Substitutions in a nanobody against a HipA domain-containing protein

Target, a HipA domain-containing protein from Pseudoalteromonas (possibly one domain of it): MDSCQLLSYSRHSKYSASTVETYQKILNNVRPKAATAIKLYQWIIYNLLVGNGDAHLKNISFYYENGSAQITPFYDLLSTIIYVPEGAKPLEEALPVPINDKKRFCDVNKADVIAFAKELGIPNSTAVKQLSYFVENIESEFSNLYQEVENMPPADVRVAELRMLREVQFLVVKEMVGKLS

Starting nanobody, numbered sequentially along the chain: QVQLQESGGGLVQAGGSLRLSCAASGHPLSLLVTGWFRQAPGKEREFVGAIIALGSGTSYADSVKDRFTISRDNAKNTVYLEMNNLKPEDTAVYYCAASEYLLLSVRFEDKYDYWGQGTQVTVSS

Every structure and outcome here comes from a model's prediction, and none from an experiment.

Mutant 1. Does Y101R/L102K in the binder's CDR3 improve the fit to the target? Result: No, predicted binding worsens relative to the parent, the best design so far. In the parent, Y101 rests against target Q130, Y133 and F134, while L102 lies against target Q42, W43 and Y46. The mutant cannot be placed reliably, perhaps because two positive charges suit this largely aromatic surface poorly.

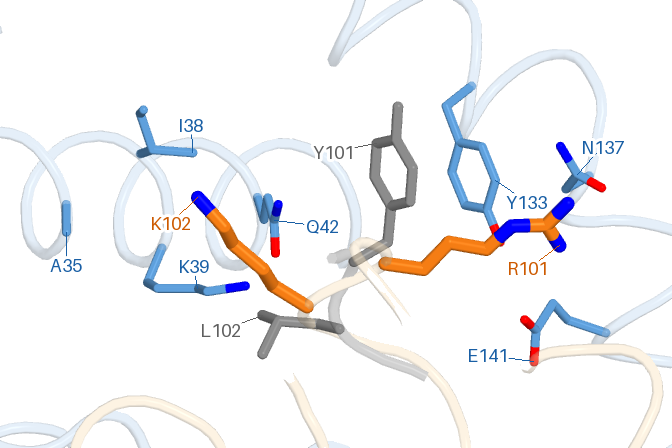
Y101R/L102K overlaid on the parent's pose near target Q42 and Y133, with old side chains gray, new ones orange and target residues blue. The close-ups each come from a single predicted structure, whose polar contacts are dashed; a bond that most other predictions lack is treated as absent in the text.

Mutant 2. What is the expected effect of Y101I/L104H/F108T in CDR3? Result: It is expected to diminish binding. Besides the Y101 ring, the binder gives up L104, which touches target F74, E141 and F142, and F108, which touches target N144 and E148. No dependable pose emerges; lost nonpolar contact is a plausible cause.

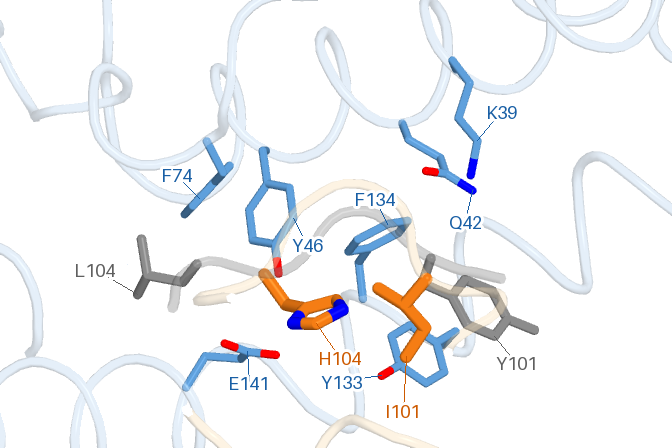
Y101I/L104H overlaid on the parent's pose, with target F74, Y133, F134 and E141.

Mutant 3. Does L102V/L103R in CDR3 leave affinity intact? Result: No, predicted affinity drops. Valine has less reach than binder L102 toward target W43 and Y46, and arginine adds a charge where binder L103 only grazes the target. Either might hurt, but the modelled pose is too uncertain to tell.

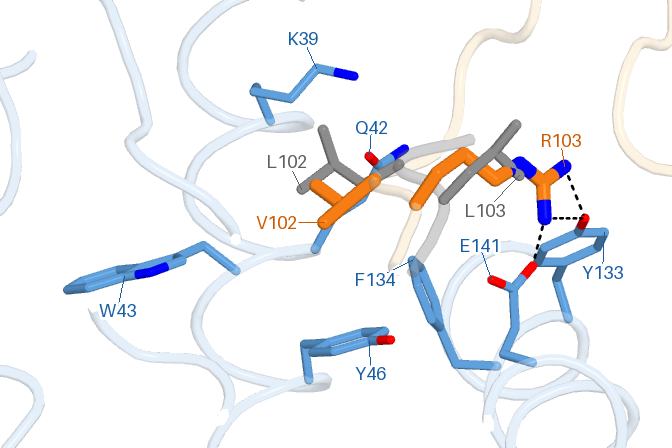
L102V/L103R beside target W43, Y46, Y133 and E141.

Mutant 4. Does S56A/L104I/V106P improve complementarity? Result: No, computed binding worsens. Binder S56 in CDR2 and V106 in CDR3 make no lasting contact, whereas L104 also hydrogen-bonds through its backbone to target E141. The mutant's placement is uncertain. Isoleucine's branching or proline's rigidity may disturb the loop.

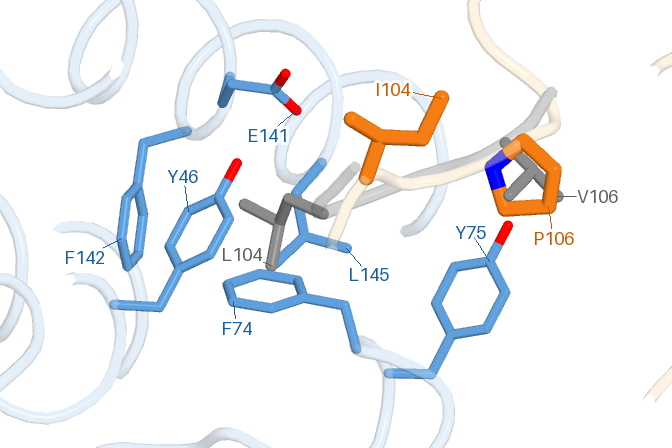
L104I/V106P overlaid on the parent's pose, near target F74, E141 and F142.

Mutant 5. How is L32N/A53Y/L102M, spanning all three CDRs, expected to affect binding? Result: It is expected to enhance binding greatly, and this mutant becomes the parent. Binder L32 had no stable contact, but N32 lies against target K39 and hydrogen-bonds to target Q42. Binder Y53 leans on K39, which alanine only brushed. Binder M102 keeps the backbone bond to Q42, loses the one to Y46, and nestles against target W43, Y46 and F134. As the pose shifts, binder L29 gains target P32 and a backbone bond to K39, while binder L31 leaves target A35 and binder E100 loses its bond to K39. A polar amide and a flexible methionine plausibly suit their neighbors, but none of the three substitutions can be credited alone.

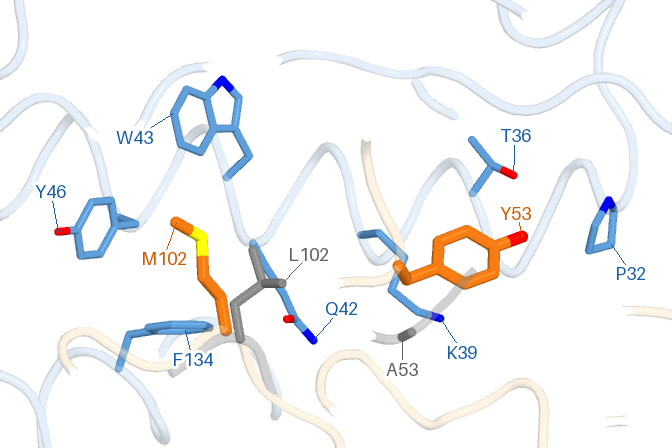
A53Y/L102M with target K39, Q42, W43, Y46 and F134.

Mutant 6. Is affinity preserved by Y101H/F108L/K111T in CDR3? Result: No, predicted affinity drops sharply. The parent's Y101 and F108 rings lie on the target, and its K111 hydrogen-bonds to target S140 and touches E141. Smaller side chains may weaken all three sites, although no trustworthy pose is available to show it.

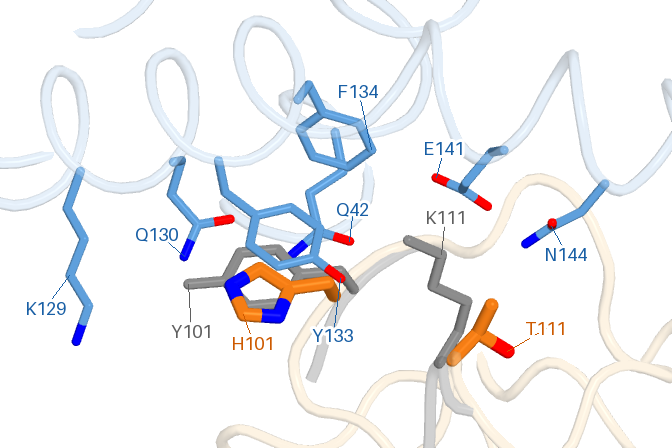
Y101H/K111T overlaid on the parent's pose, near target Y133, F134 and E141.

Mutant 7. Does G55S/Y101W/M102L improve the interface? Result: No, predicted binding worsens. Binder W101 and L102 keep the partners of the residues they replace, while S55 in CDR2 loses glycine's faint touch on target I71. The pose shifts, and binder L31 gains a backbone bond to target K39. These contacts do not explain the decline.

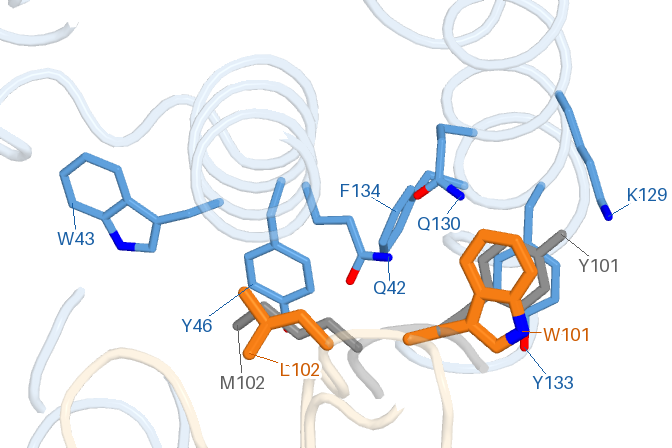
Y101W/M102L among target Q42, W43, Y46, Y133 and F134.

Mutant 8. What should Y53A/Y101F do to binding? Result: It is expected to diminish binding. Binder A53 still touches target K39, and binder F101 still meets target Q130, Y133 and F134. With the partners unchanged, the cost may lie in the smaller surface at 53 or the missing hydroxyl at 101.

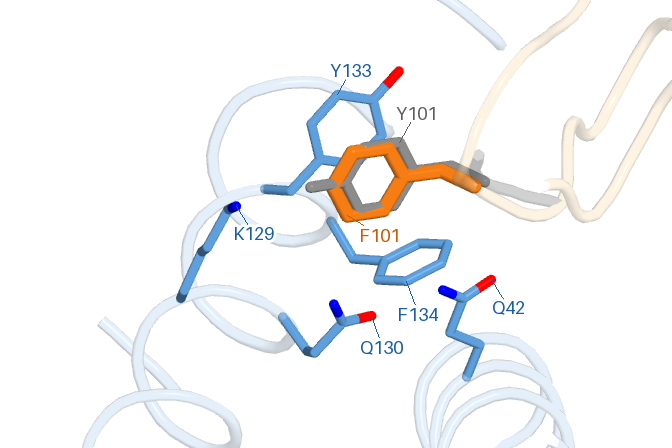
Y101F against target Q130, Y133 and F134.

Mutant 9. Does Y53A/Y101P/M102L leave affinity intact? Result: No, computed affinity falls steeply. The binder loses the rings that meet target K39 and Y133, along with the methionine beside target W43, and the model finds no convincing pose. Proline may also distort the CDR3 backbone next to its bond with target Q42.

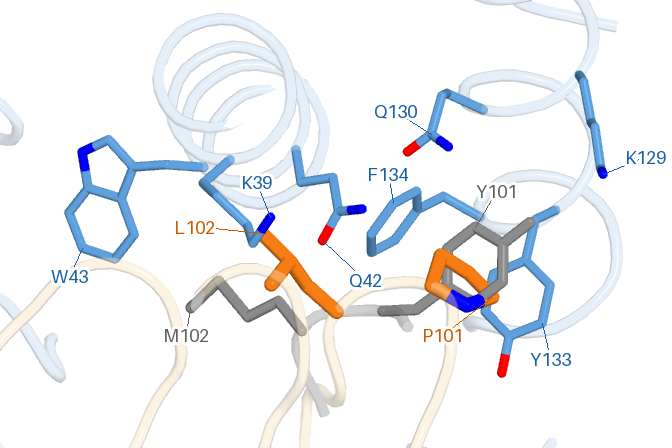
Y101P/M102L overlaid on the parent's pose, near target Q42, W43 and Y133.

Mutant 10. Does S56T/Y101F/L104F give a closer fit? Result: No, predicted binding becomes much worse. Binder T56, like the serine, makes no lasting contact. Binder F104 keeps target E141, F142 and L145 but loses Y46, and binder F101 slides from target Q130 toward N137, I138 and E141. In the shifted pose, binder L29 trades target P32 and K39 for A35, and binder N32 no longer rests on K39. The bulkier ring at 104 may be displacing the binder.

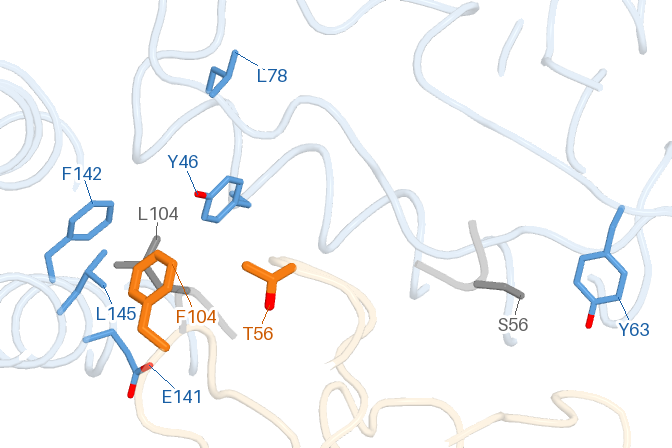
S56T/L104F with target Y46, Y63, E141, F142 and L145.

Mutant 11. What is the expected effect of L54F/G55I/G57Q in CDR2? Result: It is expected to enhance binding, and the mutant is carried forward as the parent. Where binder L54 met only target K39, F54 also reaches L40, W43 and I60. The two binder glycines offered almost nothing, whereas I55 contacts target W43 and Y63, and Q57 contacts target D76. The pose shifts, with binder Y53 leaving K39 and binder L31 gaining a backbone bond to it. Together, the larger side chains appear to cover more of the hydrophobic patch around W43.

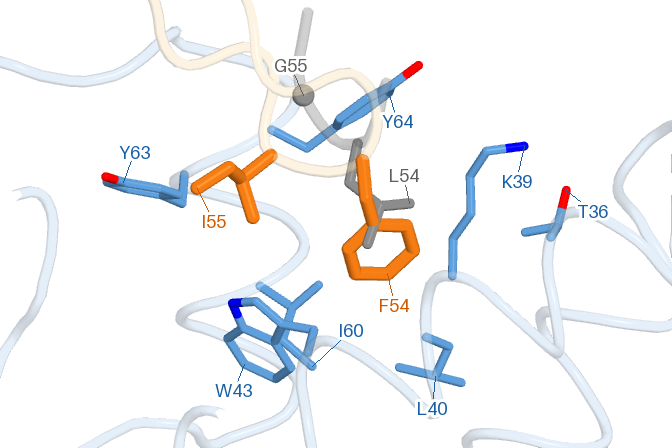
L54F/G55I against target K39, L40, W43, I60 and Y63.

Mutant 12. Does affinity hold up under T58S/E100Q/L103Y? Result: No, predicted affinity drops heavily. In the parent, binder T58 and E100 form backbone hydrogen bonds to target Q70 and Q42, respectively, and binder L103 skims target Y133 and E141. Such bonds could survive these side-chain changes, yet the mutant has no reliable pose, and the contacts leave the loss unexplained.

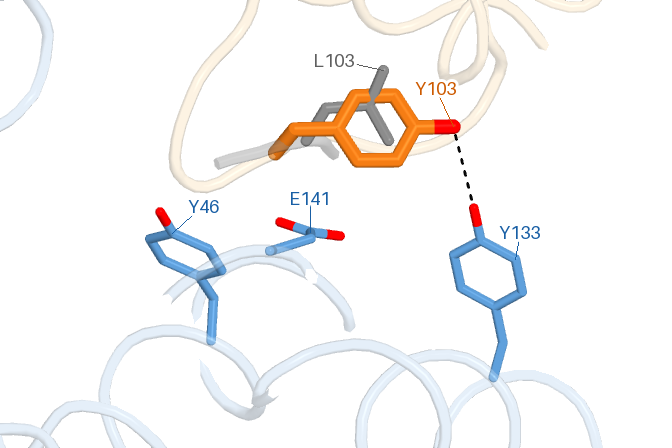
L103Y near target Y46, Y133 and E141.

Mutant 13. Does E100H/M102Y in CDR3 improve complementarity? Result: No, modelled binding worsens greatly. Both binder positions anchor the backbone to target Q42, and M102 fits against target W43, Y46 and F134. The mutant cannot be positioned with confidence. A rigid ring may crowd the space that methionine can bend into.

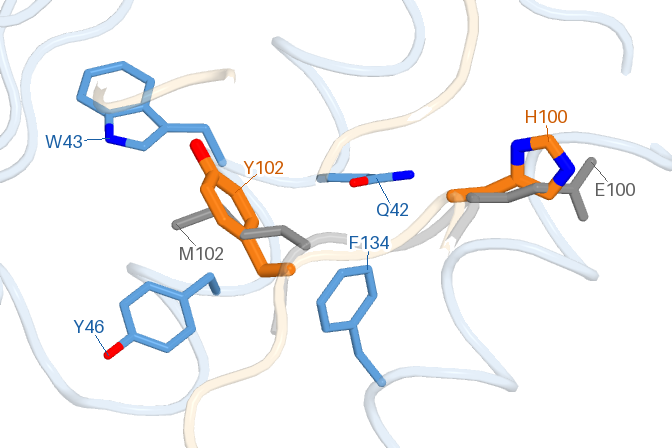
E100H/M102Y beside target Q42, W43, Y46 and F134.

Mutant 14. How is binding expected to respond to L103F/F108V in CDR3? Result: It is expected to strengthen, so this mutant becomes the parent. Binder F103, like the leucine, only grazes the target, now including Y46, and binder V108 retains the contact with target N144. Binder K111 gains a salt bridge to target E141. Binder L104 picks up target L78 but no longer rests against E141 or F142, and binder M102 leaves target F134. The benefit may come indirectly, from the loop resettling.

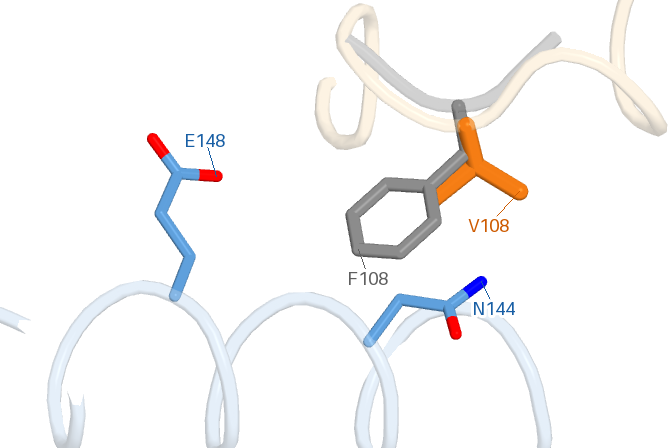
F108V beside target N144 and E148.

Mutant 15. Does L29G/S56N/Y101W leave affinity intact? Result: No, predicted affinity falls sharply. In the parent, L29 in CDR1 touches target P32 and bonds through its backbone to target K39, S56 hydrogen-bonds to target T72, and Y101 lies on target Y133 and F134. No credible pose remains, possibly because all three CDRs are disturbed at once.

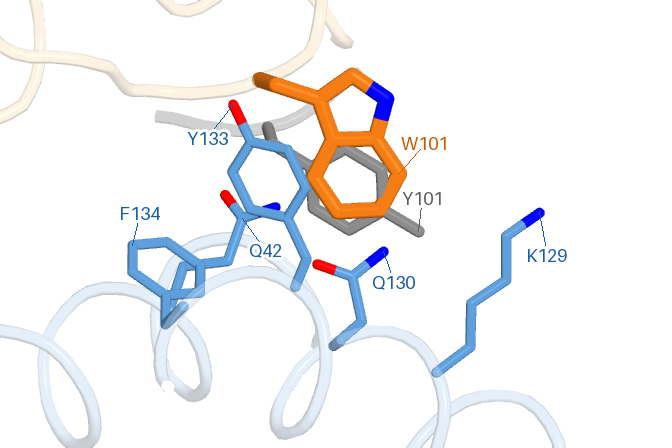
Y101W near target Q130, Y133 and F134.

Mutant 16. Does F54L/S56D/M102F improve the fit? Result: No, predicted binding is far weaker. Binder L54 keeps target W43 but exchanges K39, L40, P73 and a backbone bond to T72 for Q42 and F134. Binder D56 loses serine's bond to T72, and binder F102 moves from target Q42 and W43 toward Y133 and F134. In the shifted pose, binder N32 and E100 also lose their bonds to Q42, which suggests that this network matters.

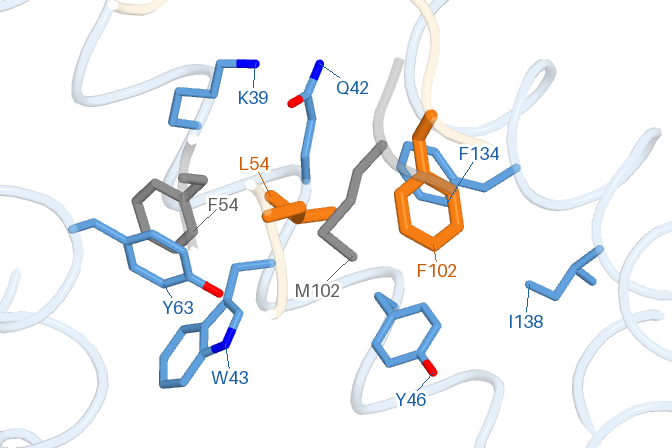
F54L/M102F among target K39, Q42, W43, Y46 and F134.

The best design overall is mutant 14, predicted to bind far better than the start, with a confidently modelled interface. It carries L32N/A53Y/L54F/G55I/G57Q/L102M/L103F/F108V.

Final sequence: QVQLQESGGGLVQAGGSLRLSCAASGHPLSLNVTGWFRQAPGKEREFVGAIIYFISQTSYADSVKDRFTISRDNAKNTVYLEMNNLKPEDTAVYYCAASEYMFLSVRVEDKYDYWGQGTQVTVSS

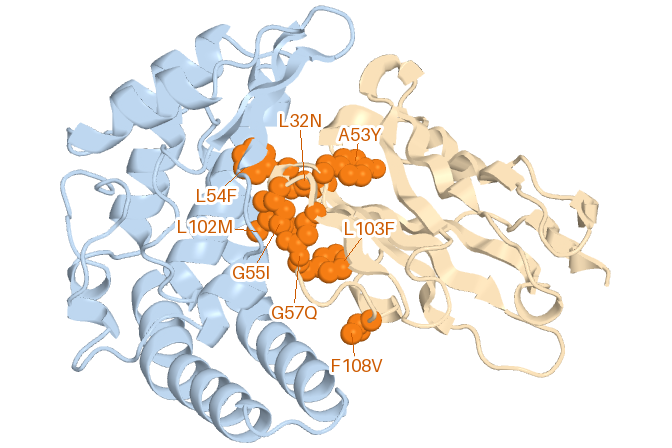
The whole final complex, with the target pale blue, the binder pale orange and side chains that differ from the start as orange spheres.

What does this target want from a binder? The predictions favor hydrogen bonds to target K39 and Q42, supplied by the binder's N32 amide and its backbone at 29, 31, 100 and 102. Around target W43 they favor hydrophobic side chains: aromatic F54, branched I55 and flexible M102. Binder Y101 suits target Q130, Y133 and F134, and binder L104 suits target Y46, L77, L78 and L145. At the edges, the favored design pairs a small hydroxyl at binder 56 with target T72, and positive binder R107 and K111 with target E148 and E141. Valine suffices at binder 108.

The predictions disfavor mutants that replace binder Y101 or L104, put a ring or charge at 102, or introduce proline into CDR3. Because every mutant combines substitutions, these preferences for individual positions remain inferences.